# A nanobody against a helical patch of a LysR substrate-binding protein

A leucine within reach of the binder's loops is the landmark of this site, a greasy side chain on a helical surface that also carries charged and polar groups. The target is a bacterial LysR substrate-binding domain-containing protein, possibly a single domain of it, and the binder is a nanobody. Every structure and binding outcome described here is a computational prediction, with no measurement behind it.

Target sequence: MIKAEFGMIDEIDPKKDYSAYEPQNYHCIAIDDDLYLNAWWPKLLLMQTYFHSLDHPSQALARHGVTLIPPRSLPAFQEIVLSDRRINQDDQLVDLALKIQAAIDNQKFMIHYGV

Starting nanobody: QVQLVESGGGLVQAGDSLRLSCAASGRTDRIRNMAWFRQAPGKEREFVAAIFLLTGRTYYADSVRGRFTISKDNAKNTVNLRMNSLKSEDTAIYYCAASREIVVRIEDFGKAEYYWGQGTQVTVSS

Folding the sequences together gives this model.
């Protein structure tokens, strides 16, 4: 299975390029990209994000490279995850929803590594 | 392995307010939703209100929306139902319910699997 990775950034640096692959720095978890992120794509297109750095506004989650998800977009992301009909059959989705909630509660960016 | 204890029921007059409480104990770490249902004599048990414990999002049946408020107290592991502007049609046994299932659509609350409390009587006289 192809896996995307999601983590949380403790303190966002507005000048930093986050393109380096360092998932251990952000306590990342892995999610099956081909099962979930592809299915979410129409809803993800409505979500404002950043590609690699805060200088590059974007939408959705990049298929390759790094997406930064601002706190303001996390409620929409959580609604996408919780609305997936498989929420009660796959602990990956619950784990992602919990990580999103933690980021919301602490007003933190999330980081996503594409496949 | 979850125990639910309701309290706060009683006899009140139409227009009064009442507060129900539900304390959960036992293996509560996997409980995702808590809800109130009610059953009037001769009728089926019906959904009243629910709270999704992960986010605090609340849900209400149309018959109680704007009059009832569900809330949680995480420090006491307690869910409350504040009932304002009570009507005789609200007379029922009120049941606290807890589910390990994530439910985020109002039409699905009747379909989930629940642990149930014993119920508390609410009687609203005209």
């Amino acid at each position: 299975m192809i896996k995307a990775e999601f983590g949380m950034i403790d303190e966002i640096d507005p000048k930093k390029d986050y393109s380096a692959y360092e998932p251990q720095n952000y306590h990342c978890i892995a999610i099956d990209d081909d099962l979930y992120l592809n299915a979410w794509w129409p809803k993800l297109l409505l979500m404002q994000t950043y590609f690699h750095s805060l200088d590059h506004p974007s939408q959705a989650l990049a298929r390759h490279g790094v997406t930064l998800i601002p706190p303001r977009s996390l409620p929409a992301f959580q609604e996408i995850v919780l609305s997936d009909r498989r929420i009660n059959q796959d602990d990956q989705l619950v784990d992602l929803a919990l990580k999103i909630q933690a980021a919301i509660d602490n007003q933190k960016f999330m980081i996503h590594y594409g496949v | 392995q979850v125990q639910l204890v309701e309290s706060g029921g009683g006899l009140v007059q139409a227009g009064d307010s009442l507060r129900l409480s539900c304390a959960a104990s036992g293996r509560t770490d996997r409980i995702r939703n808590m809800a109130w249902f009610r059953q009037a004599p001769g009728k089926e048990r019906e959904f009243v209100a629910a709270i999704f414990l992960l986010t605090g999002r609340t849900y209400y049946a149309d018959s109680v929306r704007g009059r009832f408020t569900i809330s949680k107290d995480n420090a006491k592991n307690t869910v409350n139902l504040r009932m304002n502007s009570l009507k005789s049609e609200d007379t029922a046994i009120y049941y606290c319910a807890a589910s390990r299932e994530i439910v985020v659509r109002i039409e699905d609350f009747g379909k989930a699997e629940y642990y149930w409390g014993q119920g508390t009587q609410v009687t609203v006289s005209s």

Numbering runs sequentially along each chain, with no antibody scheme. The landmark is the target's Leu82. At the start, the binder's CDR2 loop lays Phe52 against it, rests Leu54 on the target's Ala97, Leu98 and Gln101, and pairs Arg57 with the target's Glu79. In CDR3, Ile102 leans on the target's Ile87 and makes a backbone hydrogen bond to its Asn88. All substitutions are in the binder, and each design is built on and compared with the incumbent, the best design so far.

## CDR1 and the target's Val94

R32Y replaces an arginine that only grazes the target's Val94. The design scores above the starting nanobody and becomes the incumbent. Tyr32 settles against Val94, while the binder's Glu101 and Ile102 gain contacts with the target's Asn88 and Leu82, respectively. A flat ring probably covers the valine's methyl groups better than a flexible, charged chain does.

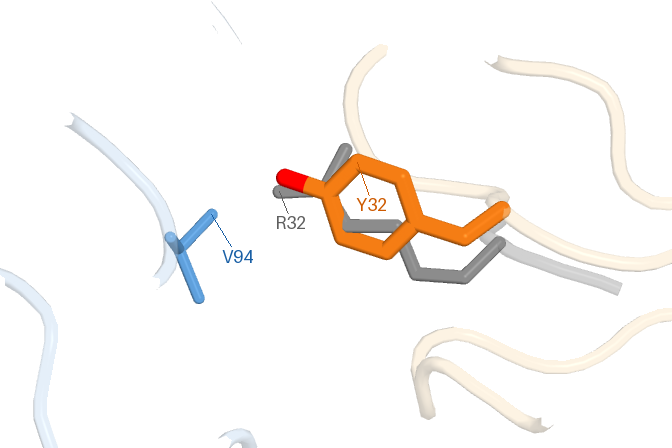
R32Y beside the target's Val94, with the old side chain in gray, the new one in orange and target residues in blue. Throughout, dashed lines are the polar contacts of just the one model drawn; the discussion ignores those that don't recur across predictions.

## CDR2 and CDR3 around the target's Leu82 and Leu98

F52V+T55P+V104F changes two residues that lie against the target's Leu82, Phe52 and Val104, along with Thr55, which brushes the target's Gln101. Computed binding goes down. Val52 has no lasting contact, Pro55 meets Leu82, and Phe104 covers Leu82 and the neighboring Ser83, but the contacts just gained by the binder's Glu101 and Ile102 disappear. Rearranged packing around the leucine may be the cost, though no one substitution can be blamed.

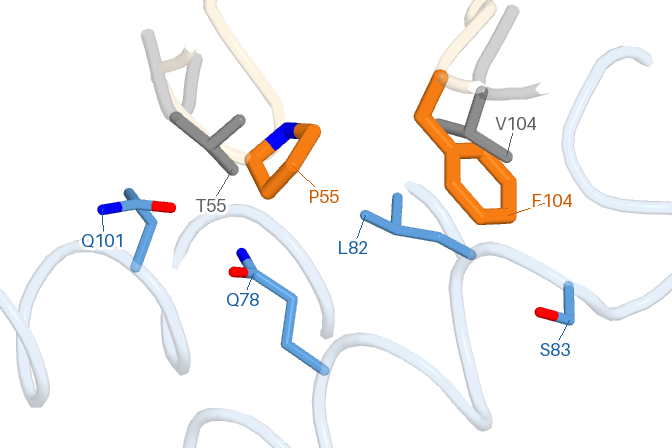
V104F and T55P with the target's Gln78, Leu82, Ser83 and Gln101.

L54F puts a ring in place of the leucine that spans the target's Ala97, Leu98 and Gln101. The substitution is predicted to destabilize the complex. Phe54 keeps only Leu98, so the larger side chain has fewer partners. This spot seems to accommodate a branched aliphatic chain more readily than a rigid ring.

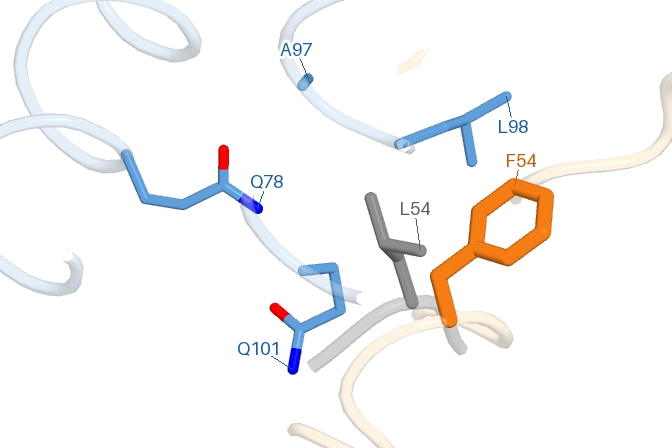
L54F near the target's Gln78, Ala97, Leu98 and Gln101.

L54V+I102P shortens that same leucine and replaces Ile102, which touches the target's Leu82, Ile87 and Val94 and hydrogen-bonds through its backbone to Asn88. The design scores far below the incumbent. No reliable bound arrangement emerges, so there are no new contacts to read. Proline lacks an amide hydrogen and restricts the backbone, which could disrupt the bond to Asn88, but the shorter Val54 may also contribute.

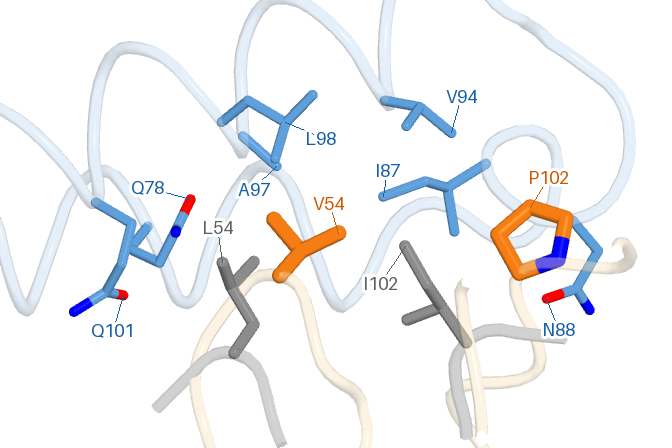
I102P and L54V among the target's Gln78, Ile87, Asn88, Val94, Ala97, Leu98 and Gln101.

In T55P+V104R, the outgoing threonine skims the target's Gln101 and the outgoing valine rests on its Leu82. The modelled interaction gets much weaker. Pro55 still skims Gln101, and Arg104 looks well connected, retaining Leu82 while adding a salt bridge to the target's Glu79 and a hydrogen bond to its Ser83. However, the binder's Glu101 slips off Asn88 and its Ile102 off Leu82. New polar bonds may not repay disturbed packing or a proline in CDR2.

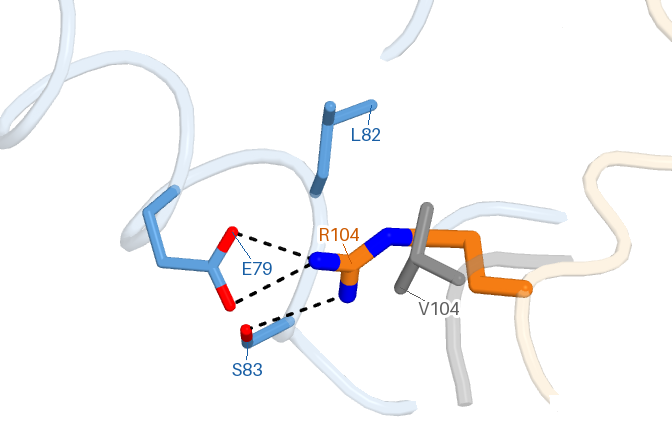
V104R with the target's Glu79, Leu82 and Ser83.

## The target's Arg85 and the flanking loops

R105F exchanges a CDR3 arginine that has no stable partner on the target. It is expected to enhance affinity, and the design takes over as incumbent. Phe105 lies against the target's Ser83 and Arg85, and the binder's Glu107 and Asp108 both form salt bridges with Arg85. The substitution plausibly does two jobs, providing a surface for the target's arginine to rest on and removing a like charge from its vicinity.

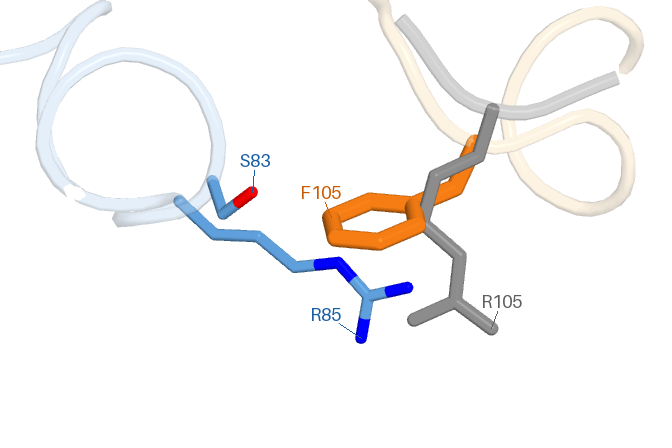
R105F beside the target's Ser83 and Arg85.

R30V+T55S alters two lightly engaged residues: Arg30 is at the fringe of the target's Asp91 and Val94, and Thr55 at the fringe of its Leu82 and Gln101. Computed binding drops sharply. Val30 makes no persistent contact, and Ser55 keeps only a faint one with Gln101. Such small changes do not explain so large a fall, although losing a positive charge near Asp91 could play a part.

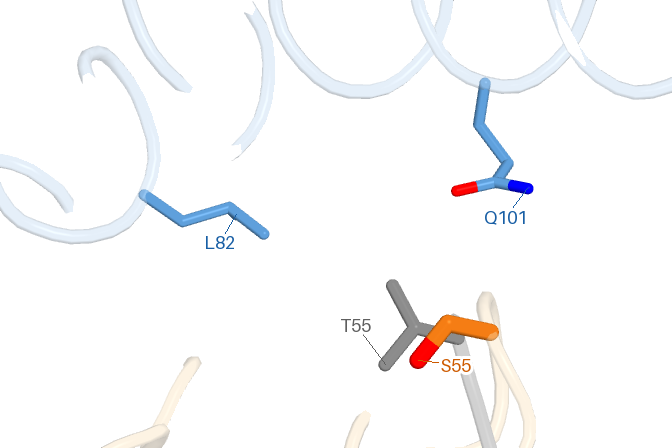
T55S near the target's Leu82 and Gln101.

L54W+F105Y enlarges Leu54, now resting on the target's Leu98 and Gln101, and adds a hydroxyl to Phe105, which sits on its Ser83 and Arg85. The pair is predicted to destabilize the complex severely. Trp54 reaches the target's Leu82, Ala97 and Leu98, while Tyr105 keeps both partners and hydrogen-bonds to the Ser83 backbone. These contacts alone would not suggest a loss. Given L54F, bulk at position 54 is the likelier culprit, but the tyrosine is not tested separately.

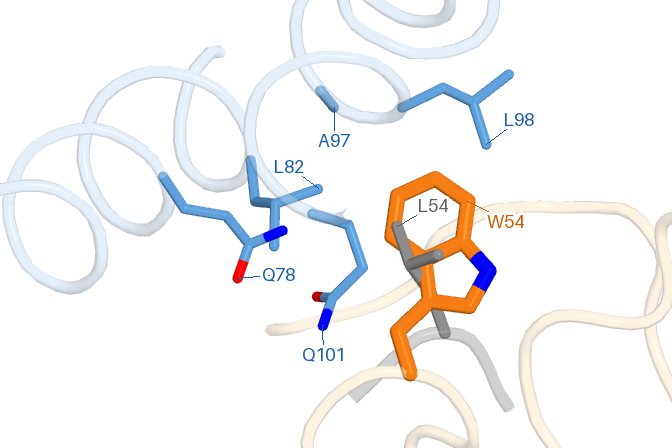
L54W with the target's Gln78, Leu82, Ala97, Leu98 and Gln101.

E101G+F105H removes the binder side chain that lies along the target's Asn88 and swaps the ring covering Ser83 and Arg85. A large reduction in affinity is expected. Gly101 hardly reaches Asn88 and His105 holds no steady contact, although the binder's Tyr32 regains its packing on Val94. Glycine may loosen the loop, and the smaller, more polar histidine may be a poor stand-in for phenylalanine.

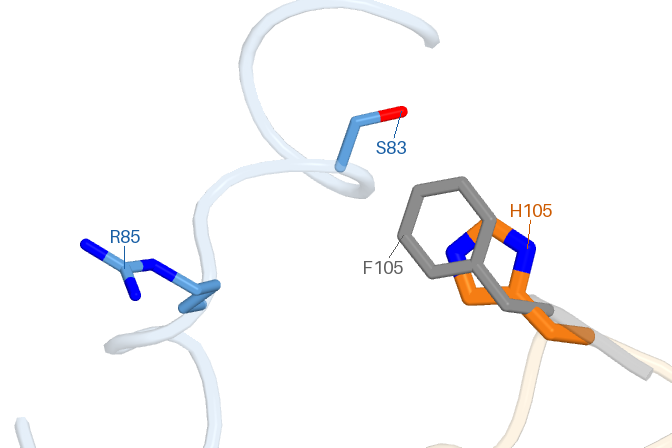
F105H next to the target's Ser83 and Arg85.

R57E+V104P reverses the charge of the arginine paired with the target's Glu79 and replaces the valine on its Leu82. This design falls far below the incumbent in predicted binding. Glu57 finds no partner, and although Pro104 still contacts Leu82, the binder's Glu107 loses its bridge to Arg85. Repulsion from Glu79 and a proline-constrained CDR3 are both reasonable explanations.

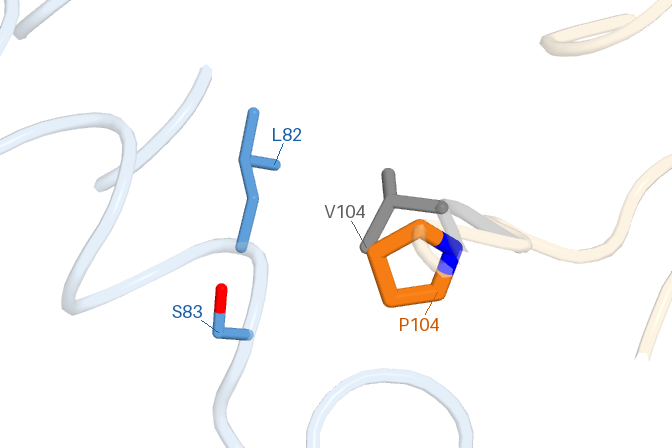
V104P with the target's Leu82 and Ser83.

## The target's Ile87, Asn88 and their hydrophobic neighbors

I102R+D108W replaces Ile102, which holds the target's Ile87 and the backbone bond to Asn88, and Asp108, which pairs with its Arg85. The modelled interaction weakens drastically, and the nanobody cannot be placed with confidence. Presumably a long, charged chain fits poorly against Ile87, while tryptophan cannot supply the charge that complements Arg85.

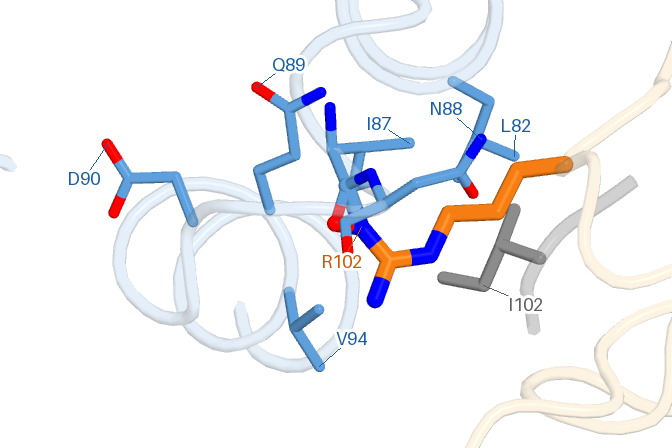
I102R amid the target's Leu82, Ile87, Asn88, Gln89, Asp90 and Val94.

L54I+I102V reshapes the leucine on the target's Leu98 and Gln101 and trims the isoleucine at its Ile87 and Asn88. Computed binding goes up, and both substitutions are carried forward. Ile54 and Val102 keep those contacts, backbone hydrogen bond included. The binder's Tyr32 rests on Val94 and its Thr55 closes on Gln101, though its Glu107 lets go of Arg85. Conservative changes of shape may let the surfaces seat more snugly, but the credit belongs to the pair.

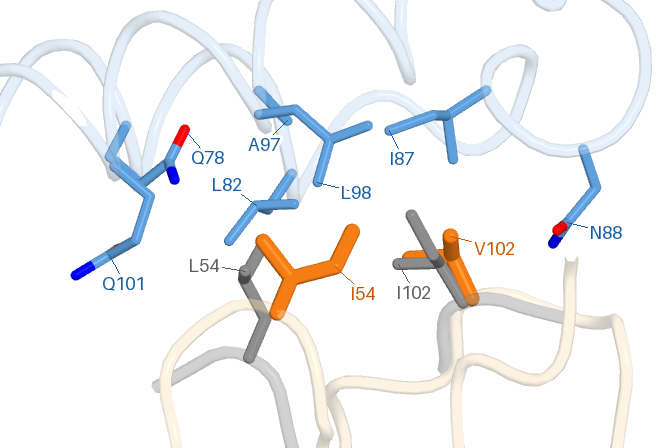
L54I and I102V with the target's Gln78, Leu82, Ile87, Asn88, Ala97, Leu98 and Gln101.

Y32D substitutes aspartate for the ring lying on the target's Val94. It scores far below the incumbent, with no trustworthy model of the complex. Aspartate offers little nonpolar surface and brings a negative charge toward a region containing the target's Asp91 and Asp95, so lost packing and repulsion could both be at work.

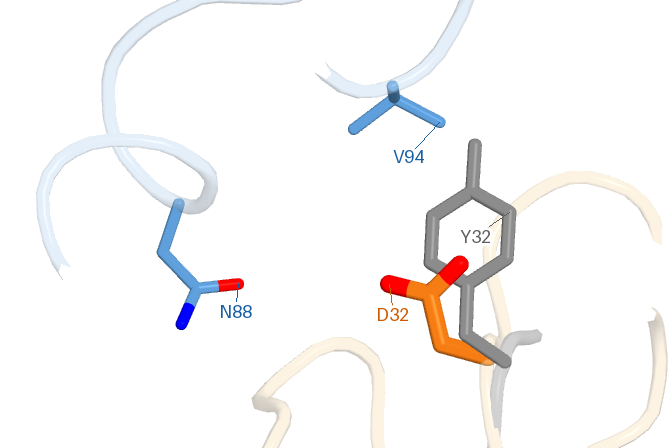
Y32D near the target's Asn88 and Val94, with the variant laid onto the earlier design's pose.

F105L trades the ring on the target's Ser83 and Arg85 for an aliphatic chain. The substitution is expected to reduce affinity. Leu105 keeps both partners and adds a backbone hydrogen bond to Arg85, yet three binder residues lose contacts: Ile54 with Gln101, Val104 with Leu82 and Asp108 with Arg85. Hydrophobicity alone seems insufficient here, and the phenyl ring may help position the rest of the interface.

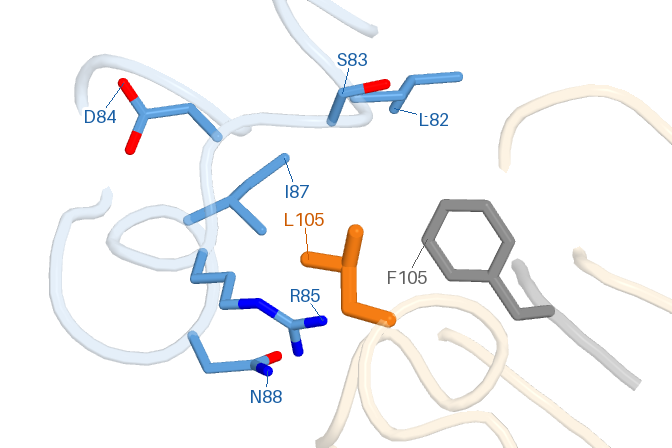
F105L with the target's Leu82, Ser83, Asp84, Arg85, Ile87 and Asn88, the old binder laid onto the new pose.

## From the target's Gln78 to its Val94

F52L+T55N+G110T changes Phe52 on the target's Leu82, Thr55 on its Gln101, and Gly110, which has no regular target contact. The modelled interaction gets stronger, making this the incumbent. Asn55 hydrogen-bonds to the target's Gln78, whereas Leu52 only grazes Leu82, Thr110 stays unengaged and the binder's Ile54 loses Gln101. The new bond between amides is an attractive explanation, but its effect is not isolated.

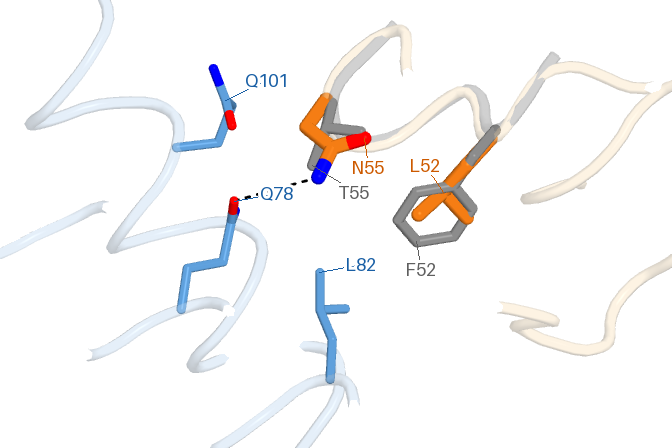
T55N and F52L with the target's Gln78, Leu82 and Gln101.

L52Y+I54Y installs tyrosines in place of Leu52, in light contact with the target's Leu82, and Ile54, which rests on its Ala97 and Leu98. Computed binding goes down steeply. Tyr52 lies against Leu82 and the binder's Glu107 recovers its bridge to Arg85, but Tyr54 keeps only Leu98. This echoes L54F and again suggests that rings fit badly at position 54, though Tyr52 may share the cost.

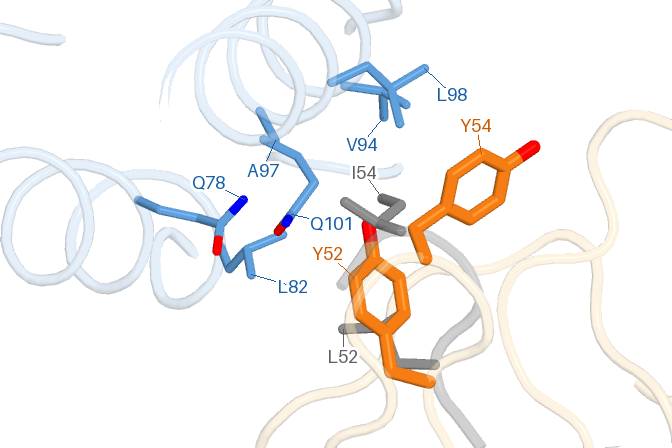
I54Y and L52Y near the target's Gln78, Leu82, Val94, Ala97, Leu98 and Gln101.

Y32F+R57S removes the hydroxyl from the ring on the target's Val94 and replaces the arginine bridging to its Glu79. The combination is predicted to stabilize the complex, and both substitutions stay. Phe32 still covers Val94, while Ser57 has no steady partner. The binder's Leu52 now sits firmly on Leu82, and its Glu107 pairs with Arg85. The hydroxyl and the Glu79 bridge both appear dispensable here, which suggests the earlier R57E+V104P loss involved more than a missing bridge.

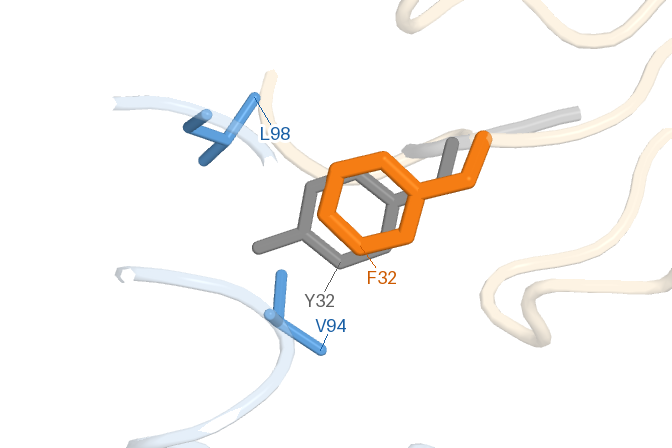
Y32F beside the target's Val94 and Leu98.

## What this surface asks of a binder

That design is the best overall. It carries R32F+F52L+L54I+T55N+R57S+I102V+R105F+G110T and scores far above the starting nanobody, with a confidently modelled interface.

Final nanobody: QVQLVESGGGLVQAGDSLRLSCAASGRTDRIFNMAWFRQAPGKEREFVAAILLINGSTYYADSVRGRFTISKDNAKNTVNLRMNSLKSEDTAIYYCAASREVVVFIEDFTKAEYYWGQGTQVTVSS

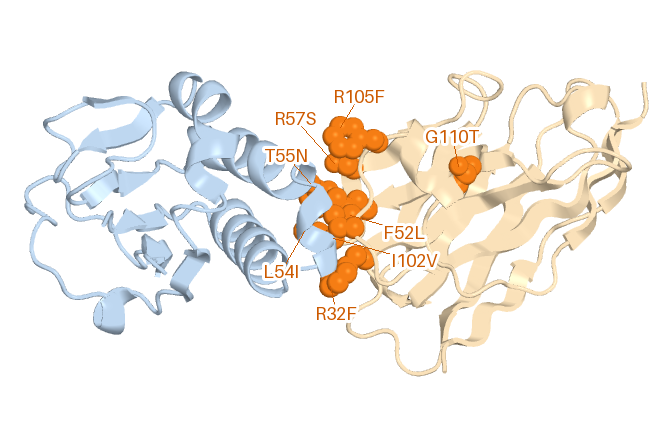
The whole final complex, with the target in pale blue, the binder in pale orange and side chains that differ from the start as orange spheres.

The predictions favor compact aliphatic side chains along the target's hydrophobic stretch: the binder's Leu52 and Val104 on Leu82, Ile54 on Leu98, and Val102 on Ile87 with its backbone bonded to Asn88. They favor rings at two places, phenylalanine or tyrosine at binder position 32 over Val94, and phenylalanine at 105 against Ser83 and Arg85.

Polar partners complete the modelled interface. The binder's Glu107 and Asp108 pair with the target's Arg85, its Arg30 bridges to Asp91, its Asn55 bonds to Gln78 and its Glu101 lies along Asn88. Most of these are supported by the structure and by combined substitutions, so their individual worth is uncertain.

The predictions argue against a ring at binder position 54, aspartate at 32, and arginine or leucine at 105. With less certainty, because other substitutions accompany them, they also disfavor proline at 55, 102 or 104 and arginine at 102 or 104. Above all, they favor side chains that fit without unseating their neighbors, since an added hydrogen bond or salt bridge often comes with weaker computed binding when contacts elsewhere are lost.